Reading the interface of a minibinder against YhjQ

The starting design is a 94-residue minibinder whose second and third helices lie against a helical face of the putative bacterial cysteine-rich protein YhjQ.

Target: MSHEKYQSCIEICQACAVVCEHCTSACLNEQDIQALKRCLQLNRDCADMCILAANLMARGSQFAVQICALCADICKACGDECDKHKHMEHCRRCAEACYRCEEECRKMTKAAKAA

Starting binder: MNRYIREFLRLAREARRRLRRITDEDEWRRAVREIRSAAYRIIEGFEREAERRARRGHHHHHHRRRLRRRMERLLRLYDRLFDRIEERSEELFG

The predicted pose of the binder on its target:
Amino acid sequence: MSHEKYQSCIEICQACAVVCEHCTSACLNEQDIQALKRCLQLNRDCADMCILAANLMARGSQFAVQICALCADICKACGDECDKHKHMEHCRRCAEACYRCEEECRKMTKAAKAA
Amino acid sequence: MNRYIREFLRLAREARRRLRRITDEDEWRRAVREIRSAAYRIIEGFEREAERRARRGHHHHHHRRRLRRRMERLLRLYDRLFDRIEERSEELFG
């Protein structure tokens, strides 16, 4: 029905997914890709989860809050991994986006429980 | 609806069996991504089926509570599976 209460979280998740996909592409062009294998895995997994969460929120799914909690966990894991490689600009940006997305998802789940 | 729980449990068993045999990091990460993608598909499949049934008139509060509990169970199975995978990954590759 109305997705207005989720709008901030939807936008943050969509933005995070785009940043994670960009980071995936950038990581594949790095010389030492061996050091980035977990980062690549988590970037792809996080982008997929963020899109799933945004879609559920956008259509008002009764499961949006539950999926958002899982999305927060995935975003934290991805952010932590990308932060290990923050000397590369694309990993630094990805970590920041993932942490922002995690924070927004957790805020949204807390607000839903209080309601 | 409980076919998604059965499917997830099958996925978890197959994942444990597959990953036990892997020592190469590239192969491990590829396998984990495939397992996680399959887990996402099961969760999304349940969500789509549950929402489709709601549109057909399954509006009773009891029915909706049952569906929410089933989603909760799927997400707990997801957490358990991937927490174990991550622990093993740290042991093997740091």

Helix 2 runs from target K37 and R38, past D45 and D48, to the loop bearing F63. Helix 3 meets that loop and target Q66 and L70. All structures and binding effects here are predicted by computer, not measured. Each mutant is made from, and compared with, the current lead, initially the starting design.

Q: Binder M71, in helix 3, packs against target F63 and Q66. What does M71F do?

A: It is expected to enhance affinity greatly and becomes the current lead. F71 keeps both partners, and binder R36 gains contact with target I74. A rigid aromatic ring probably fits beside target F63 better than flexible methionine.

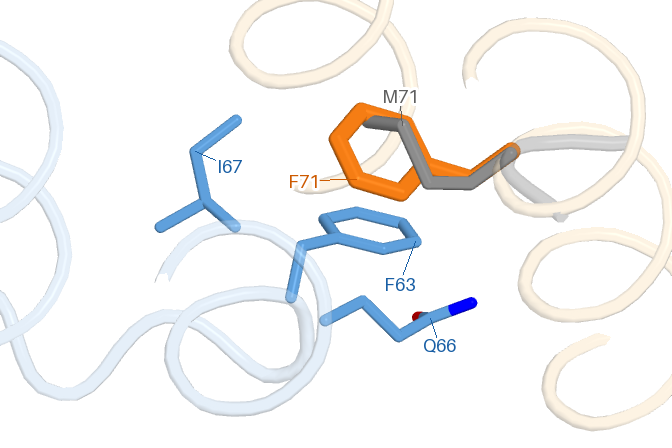
M71F beside target F63, Q66 and I67, with the old side chain gray, the new orange and target residues blue. Only one of the repeated predictions is pictured each time, with dashes for its possible hydrogen bonds; some don't hold up in repeat predictions, and the text doesn't count them.

Q: In helix 2, binder E47 touches target L56 and F63, pairs with R59 and hydrogen-bonds to S61, while binder A50 touches target F63. How does E47N+A50F fare?

A: It is a far poorer predicted binder and docks differently, with N47 hydrogen-bonding to target E21 and F50 against target L28. Lost charge or added bulk could each disrupt the original site.

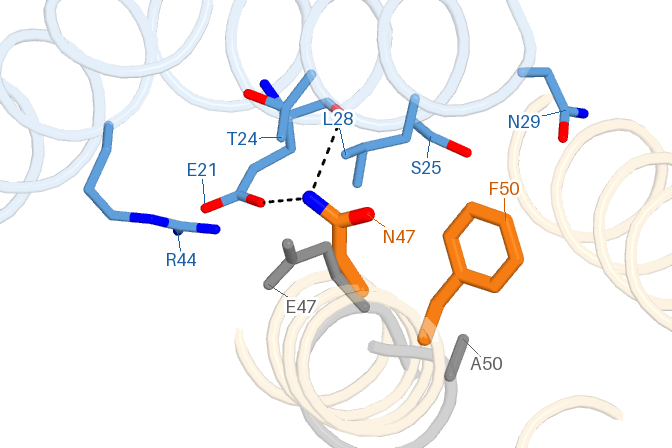
E47N+A50F overlaid with target E21, T24, S25, L28, N29 and R44.

Q: Binder R68, in helix 3, makes a backbone hydrogen bond to target Q66. What happens when it changes alongside E47, in E47D+R68E?

A: The pair is predicted to be beneficial and joins M71F in the current lead. D47 retains all four target partners, while E68 only grazes the target. Binder R33 gains a salt bridge to target D48, and binder Y40 reaches target L52. The shorter acid may fit more neatly, but neither substitution can be credited alone.

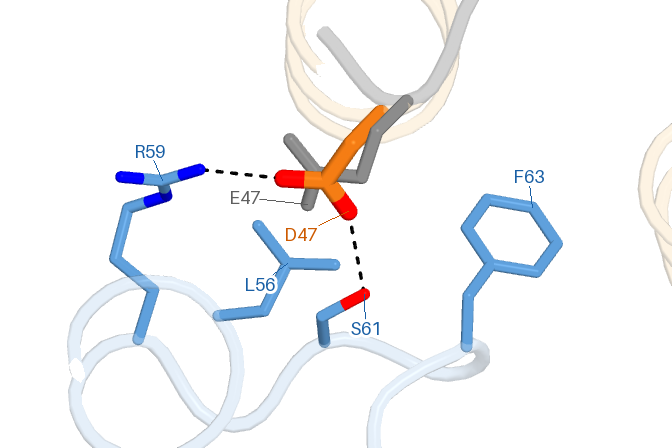
E47D with target L56, R59, S61 and F63.

Q: Binder E86, in helix 3, forms a salt bridge with target R38. What about E86I?

A: This mutant ranks worse. Isoleucine hardly reaches target R38, and the lost charge pairing is the likely cost.

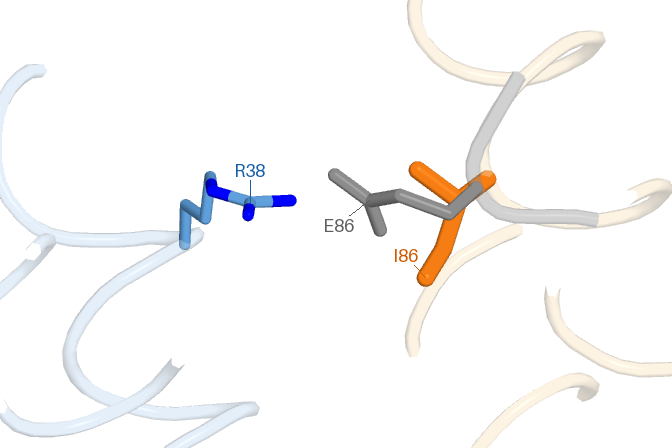
E86I with target R38.

Q: Binder F46, in helix 2, rests against target F63. What is the effect of F46W?

A: It is predicted to be highly damaging. No reliable docking emerges, so crowding by the larger ring is only a guess.

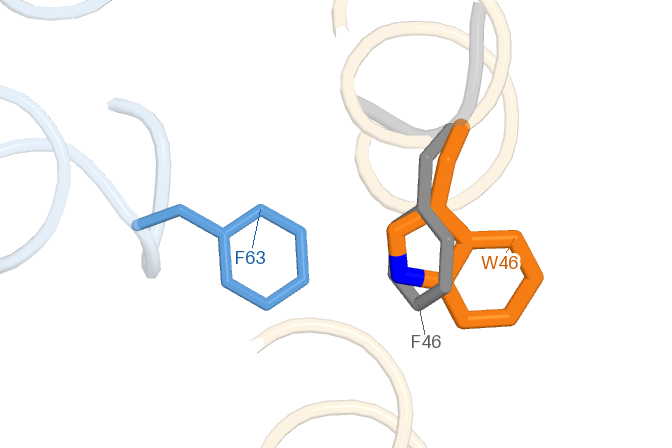
F46W overlaid with target F63.

Q: Binder L67, in helix 3, also contacts target F63. How does L67Y compare?

A: A large drop in affinity is expected. The binder's placement becomes uncertain; perhaps a bulky, polar-tipped ring cannot fit where leucine does.

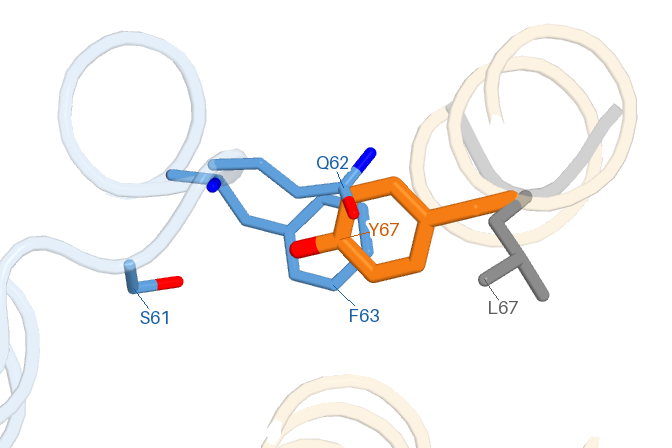
L67Y overlaid with target S61, Q62 and F63.

Q: Binder E51 (helix 2) pairs with target R59, and binder E72 (helix 3) hydrogen-bonds to target Q66. What follows from E51F+E72M?

A: The combination is predicted to be strongly deleterious, with no dependable model of the complex. Both polar links are forfeited, and their costs cannot be separated here.

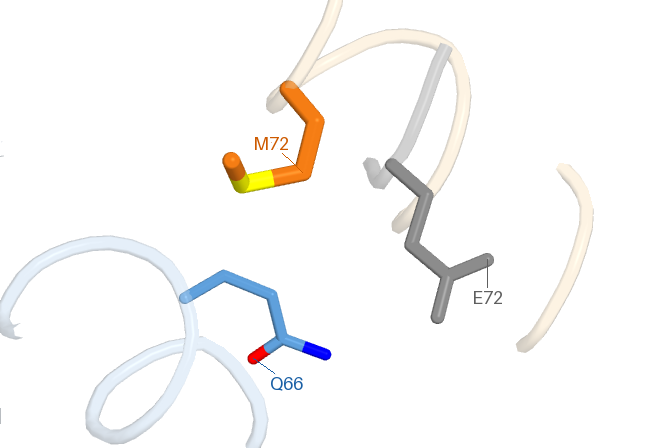
E72M with target Q66.

Q: What if only binder E72, with its hydrogen bond to target Q66, is replaced, as E72A?

A: The change is predicted to be neutral, and the current lead stays. Alanine scarcely contacts target Q66, so that bond appears dispensable. This casts suspicion on E51F in the previous mutant, without clearing methionine.

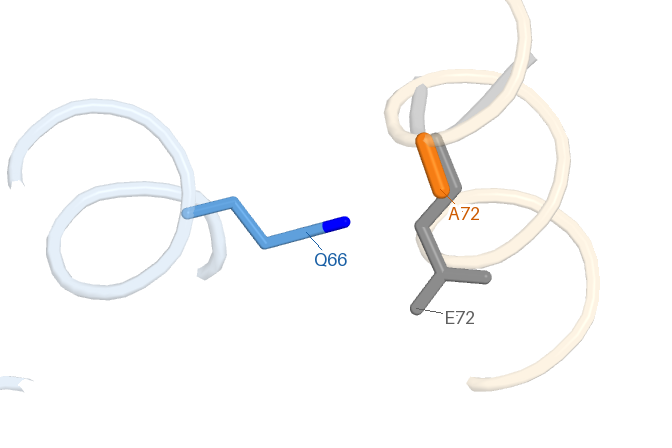
E72A with target Q66.

Q: Binder V32, in helix 2, only brushes target Q41. Does V32N matter?

A: It is predicted to be tolerated, ranking about level, and is not kept. N32 hydrogen-bonds to target Q41, but such a bond may merely replace one with water.

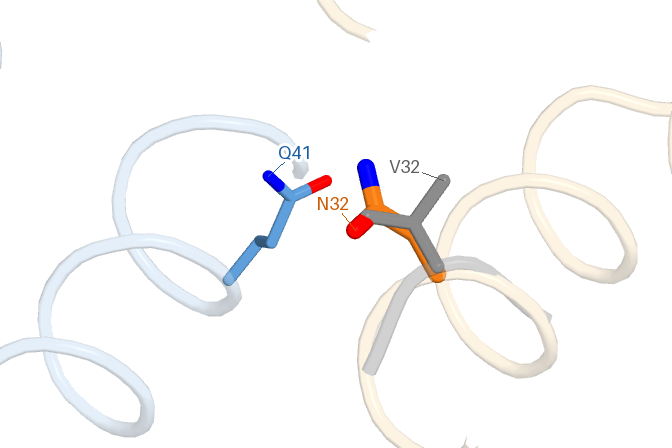
V32N with target Q41.

Q: Binder Y40 (helix 2) hydrogen-bonds to the backbone of target D45 and packs on D48, M49 and L52; binder Y78 (helix 3) contacts target L70. How does Y40K+Y78F rank?

A: It ranks worse. F78 still meets target L70, while K40 keeps target D48 and L52 but loses M49 and the backbone bond. That points toward position 40, though the pair cannot prove it.

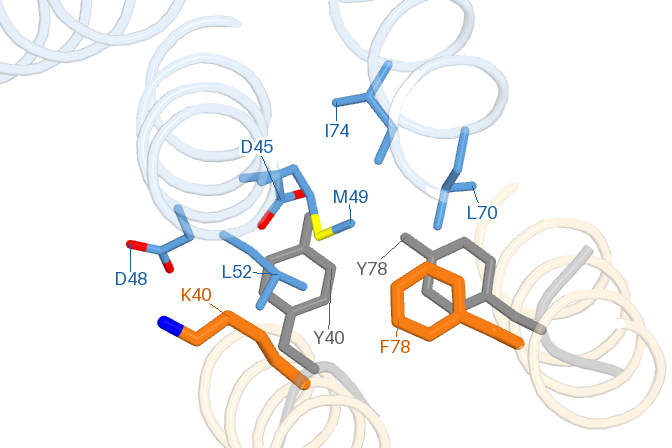
Y40K+Y78F with target D45, D48, M49, L52, L70 and I74.

Q: Binder F71 sits against target F63 and Q66. What does F71Y bring?

A: The result is a much poorer predicted binder, with no trustworthy docking. Only a hydroxyl is added, suggesting that this spot lacks room or a partner for it.

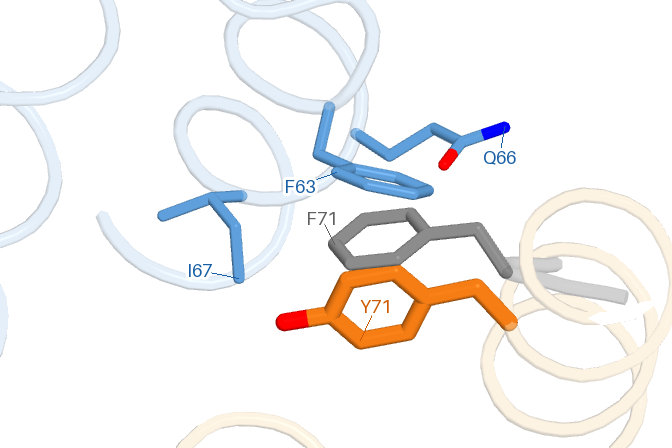
F71Y with target F63, Q66 and I67.

Q: Binder R48, in helix 2, lies near the like-charged target R59, and binder E86 pairs with target R38. What does R48Q+E86R do?

A: It is expected to reduce affinity sharply. Both new residues make little contact with those arginines. Any relief near target R59 seems outweighed, plausibly by turning the attraction to R38 into repulsion.

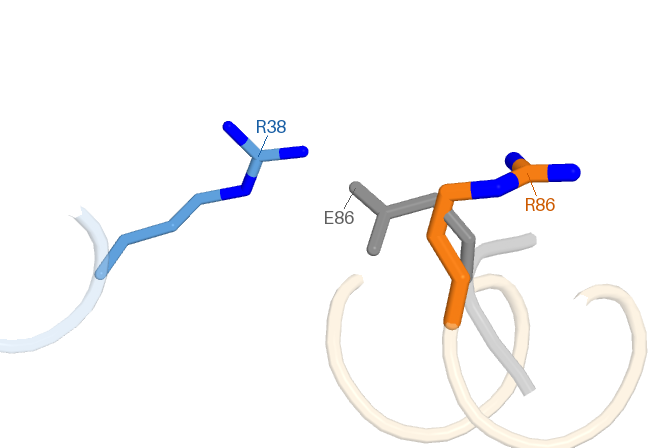
E86R with target R38.

Q: Binder R29, in helix 2, packs on target K37, R38 and Q41 and hydrogen-bonds to Q41, with its charge close to R38. How does R29E fare?

A: It ranks far worse. E29 finds no stable partner, and the binder's salt bridges from R33 and E51 give way as others form. Arginine's reach and packing apparently outweigh the charge repulsion.

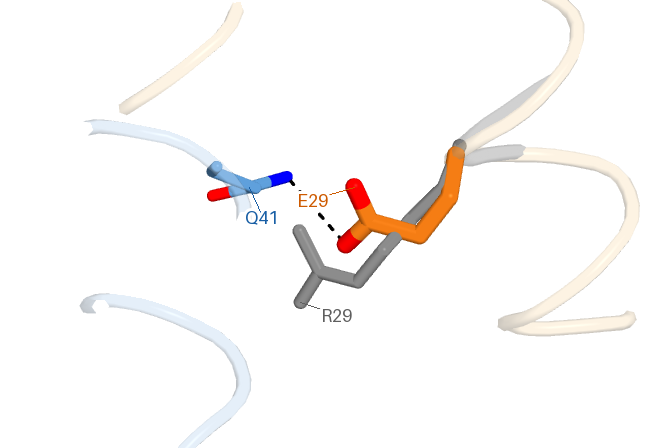
R29E overlaid with target Q41.

Q: Binder S37, in helix 2, barely meets target D48. What if it changes together with R29, in R29D+S37R?

A: The pair is predicted to be deleterious. D29 pairs with target K37 and still bonds to Q41, and R37 pairs with target D48. However, binder R33 loses its own bridge to target D48 and binder E51 its bridge to target R59, so the new links may simply displace old ones.

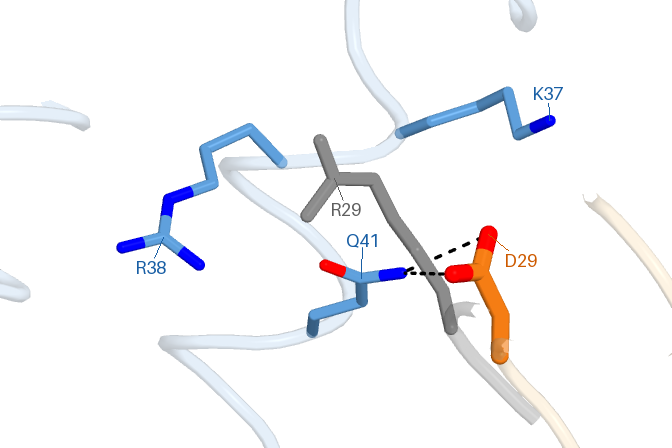
R29D with target K37, R38 and Q41.

Q: Binder Y40 spans target D45, D48, M49 and L52. What is expected of Y40V?

A: Reduced affinity is expected. Valine only skims target M49 and L52 and loses the backbone bond. As with lysine, the missing ring and hydroxyl are the likely cause.

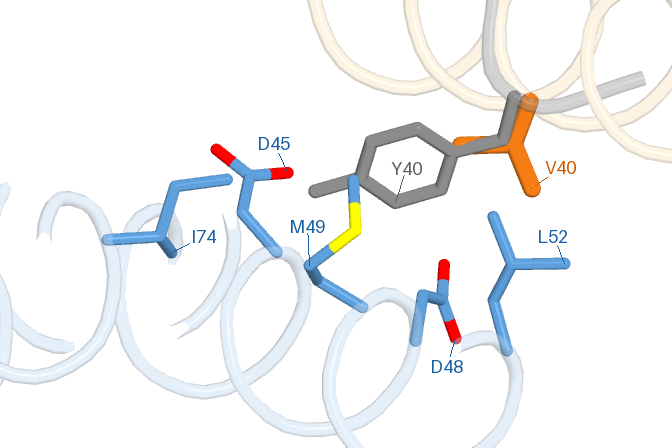
Y40V with target D45, D48, M49, L52 and I74.

Q: Binder E25, in helix 2, leans on target K37, which binder R29 also contacts. How does E25Y+R29D compare?

A: It is a poorer predicted binder. Y25 still touches target K37, but D29 turns to target R44, and binder D26 loses its bridge to target K37. Losing arginine's broad packing again offers a plausible explanation.

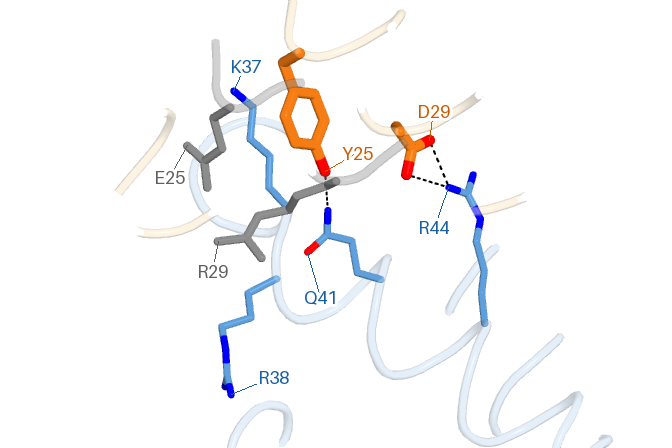
E25Y+R29D with target K37, R38, Q41 and R44.

Q: Binder F46 touches target F63, and binder R48 sits near target R59. What comes of F46Y+R48E?

A: This mutant is predicted to be severely damaging, and no convincing complex forms. Enlarging F46 may be responsible, as with tryptophan, but R48E is never tested alone.

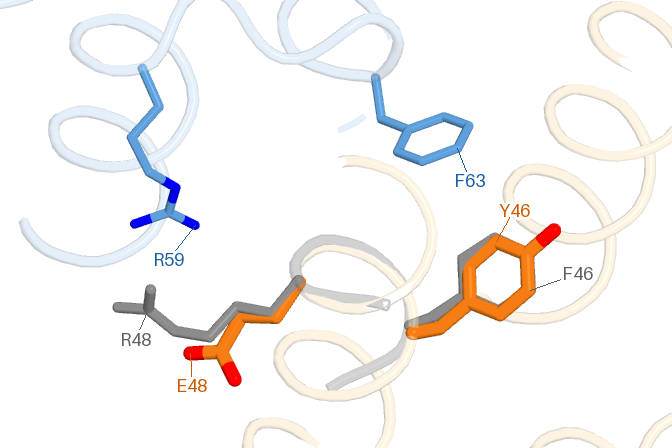
F46Y+R48E overlaid with target R59 and F63.

The best design overall is E47D+R68E+M71F, which ranks far better than the start and has a confidently predicted interface.

Final binder: MNRYIREFLRLAREARRRLRRITDEDEWRRAVREIRSAAYRIIEGFDREAERRARRGHHHHHHRRRLERRFERLLRLYDRLFDRIEERSEELFG

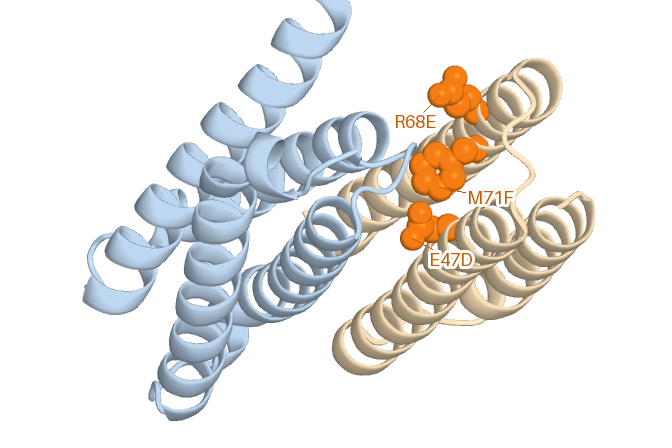
The whole final complex, with the target pale blue, the binder pale orange and side chains that differ from the start as orange spheres.

The predictions favor a close-fitting nonpolar cluster around target F63, built from binder F46, A50, L67 and F71. Phenylalanine at 71 gives the clearest gain, while every mutant that enlarges this cluster further or adds a hydroxyl to it ranks far worse.

Around the cluster, they favor binder acids at 47 and probably 51 facing target R59, tyrosine at 40 across target D45 to L52, arginine at 29 along target K37, R38 and Q41, and an acid at 86 for target R38. Binder R33 and R36 pair with the target's central aspartates, though neither is varied. Positions 32 and 72 appear more forgiving. Avoid crowding target F63, or trading a well-packed side chain for a better charge match: every mutant replacing binder R29 or R48 is a poorer predicted binder.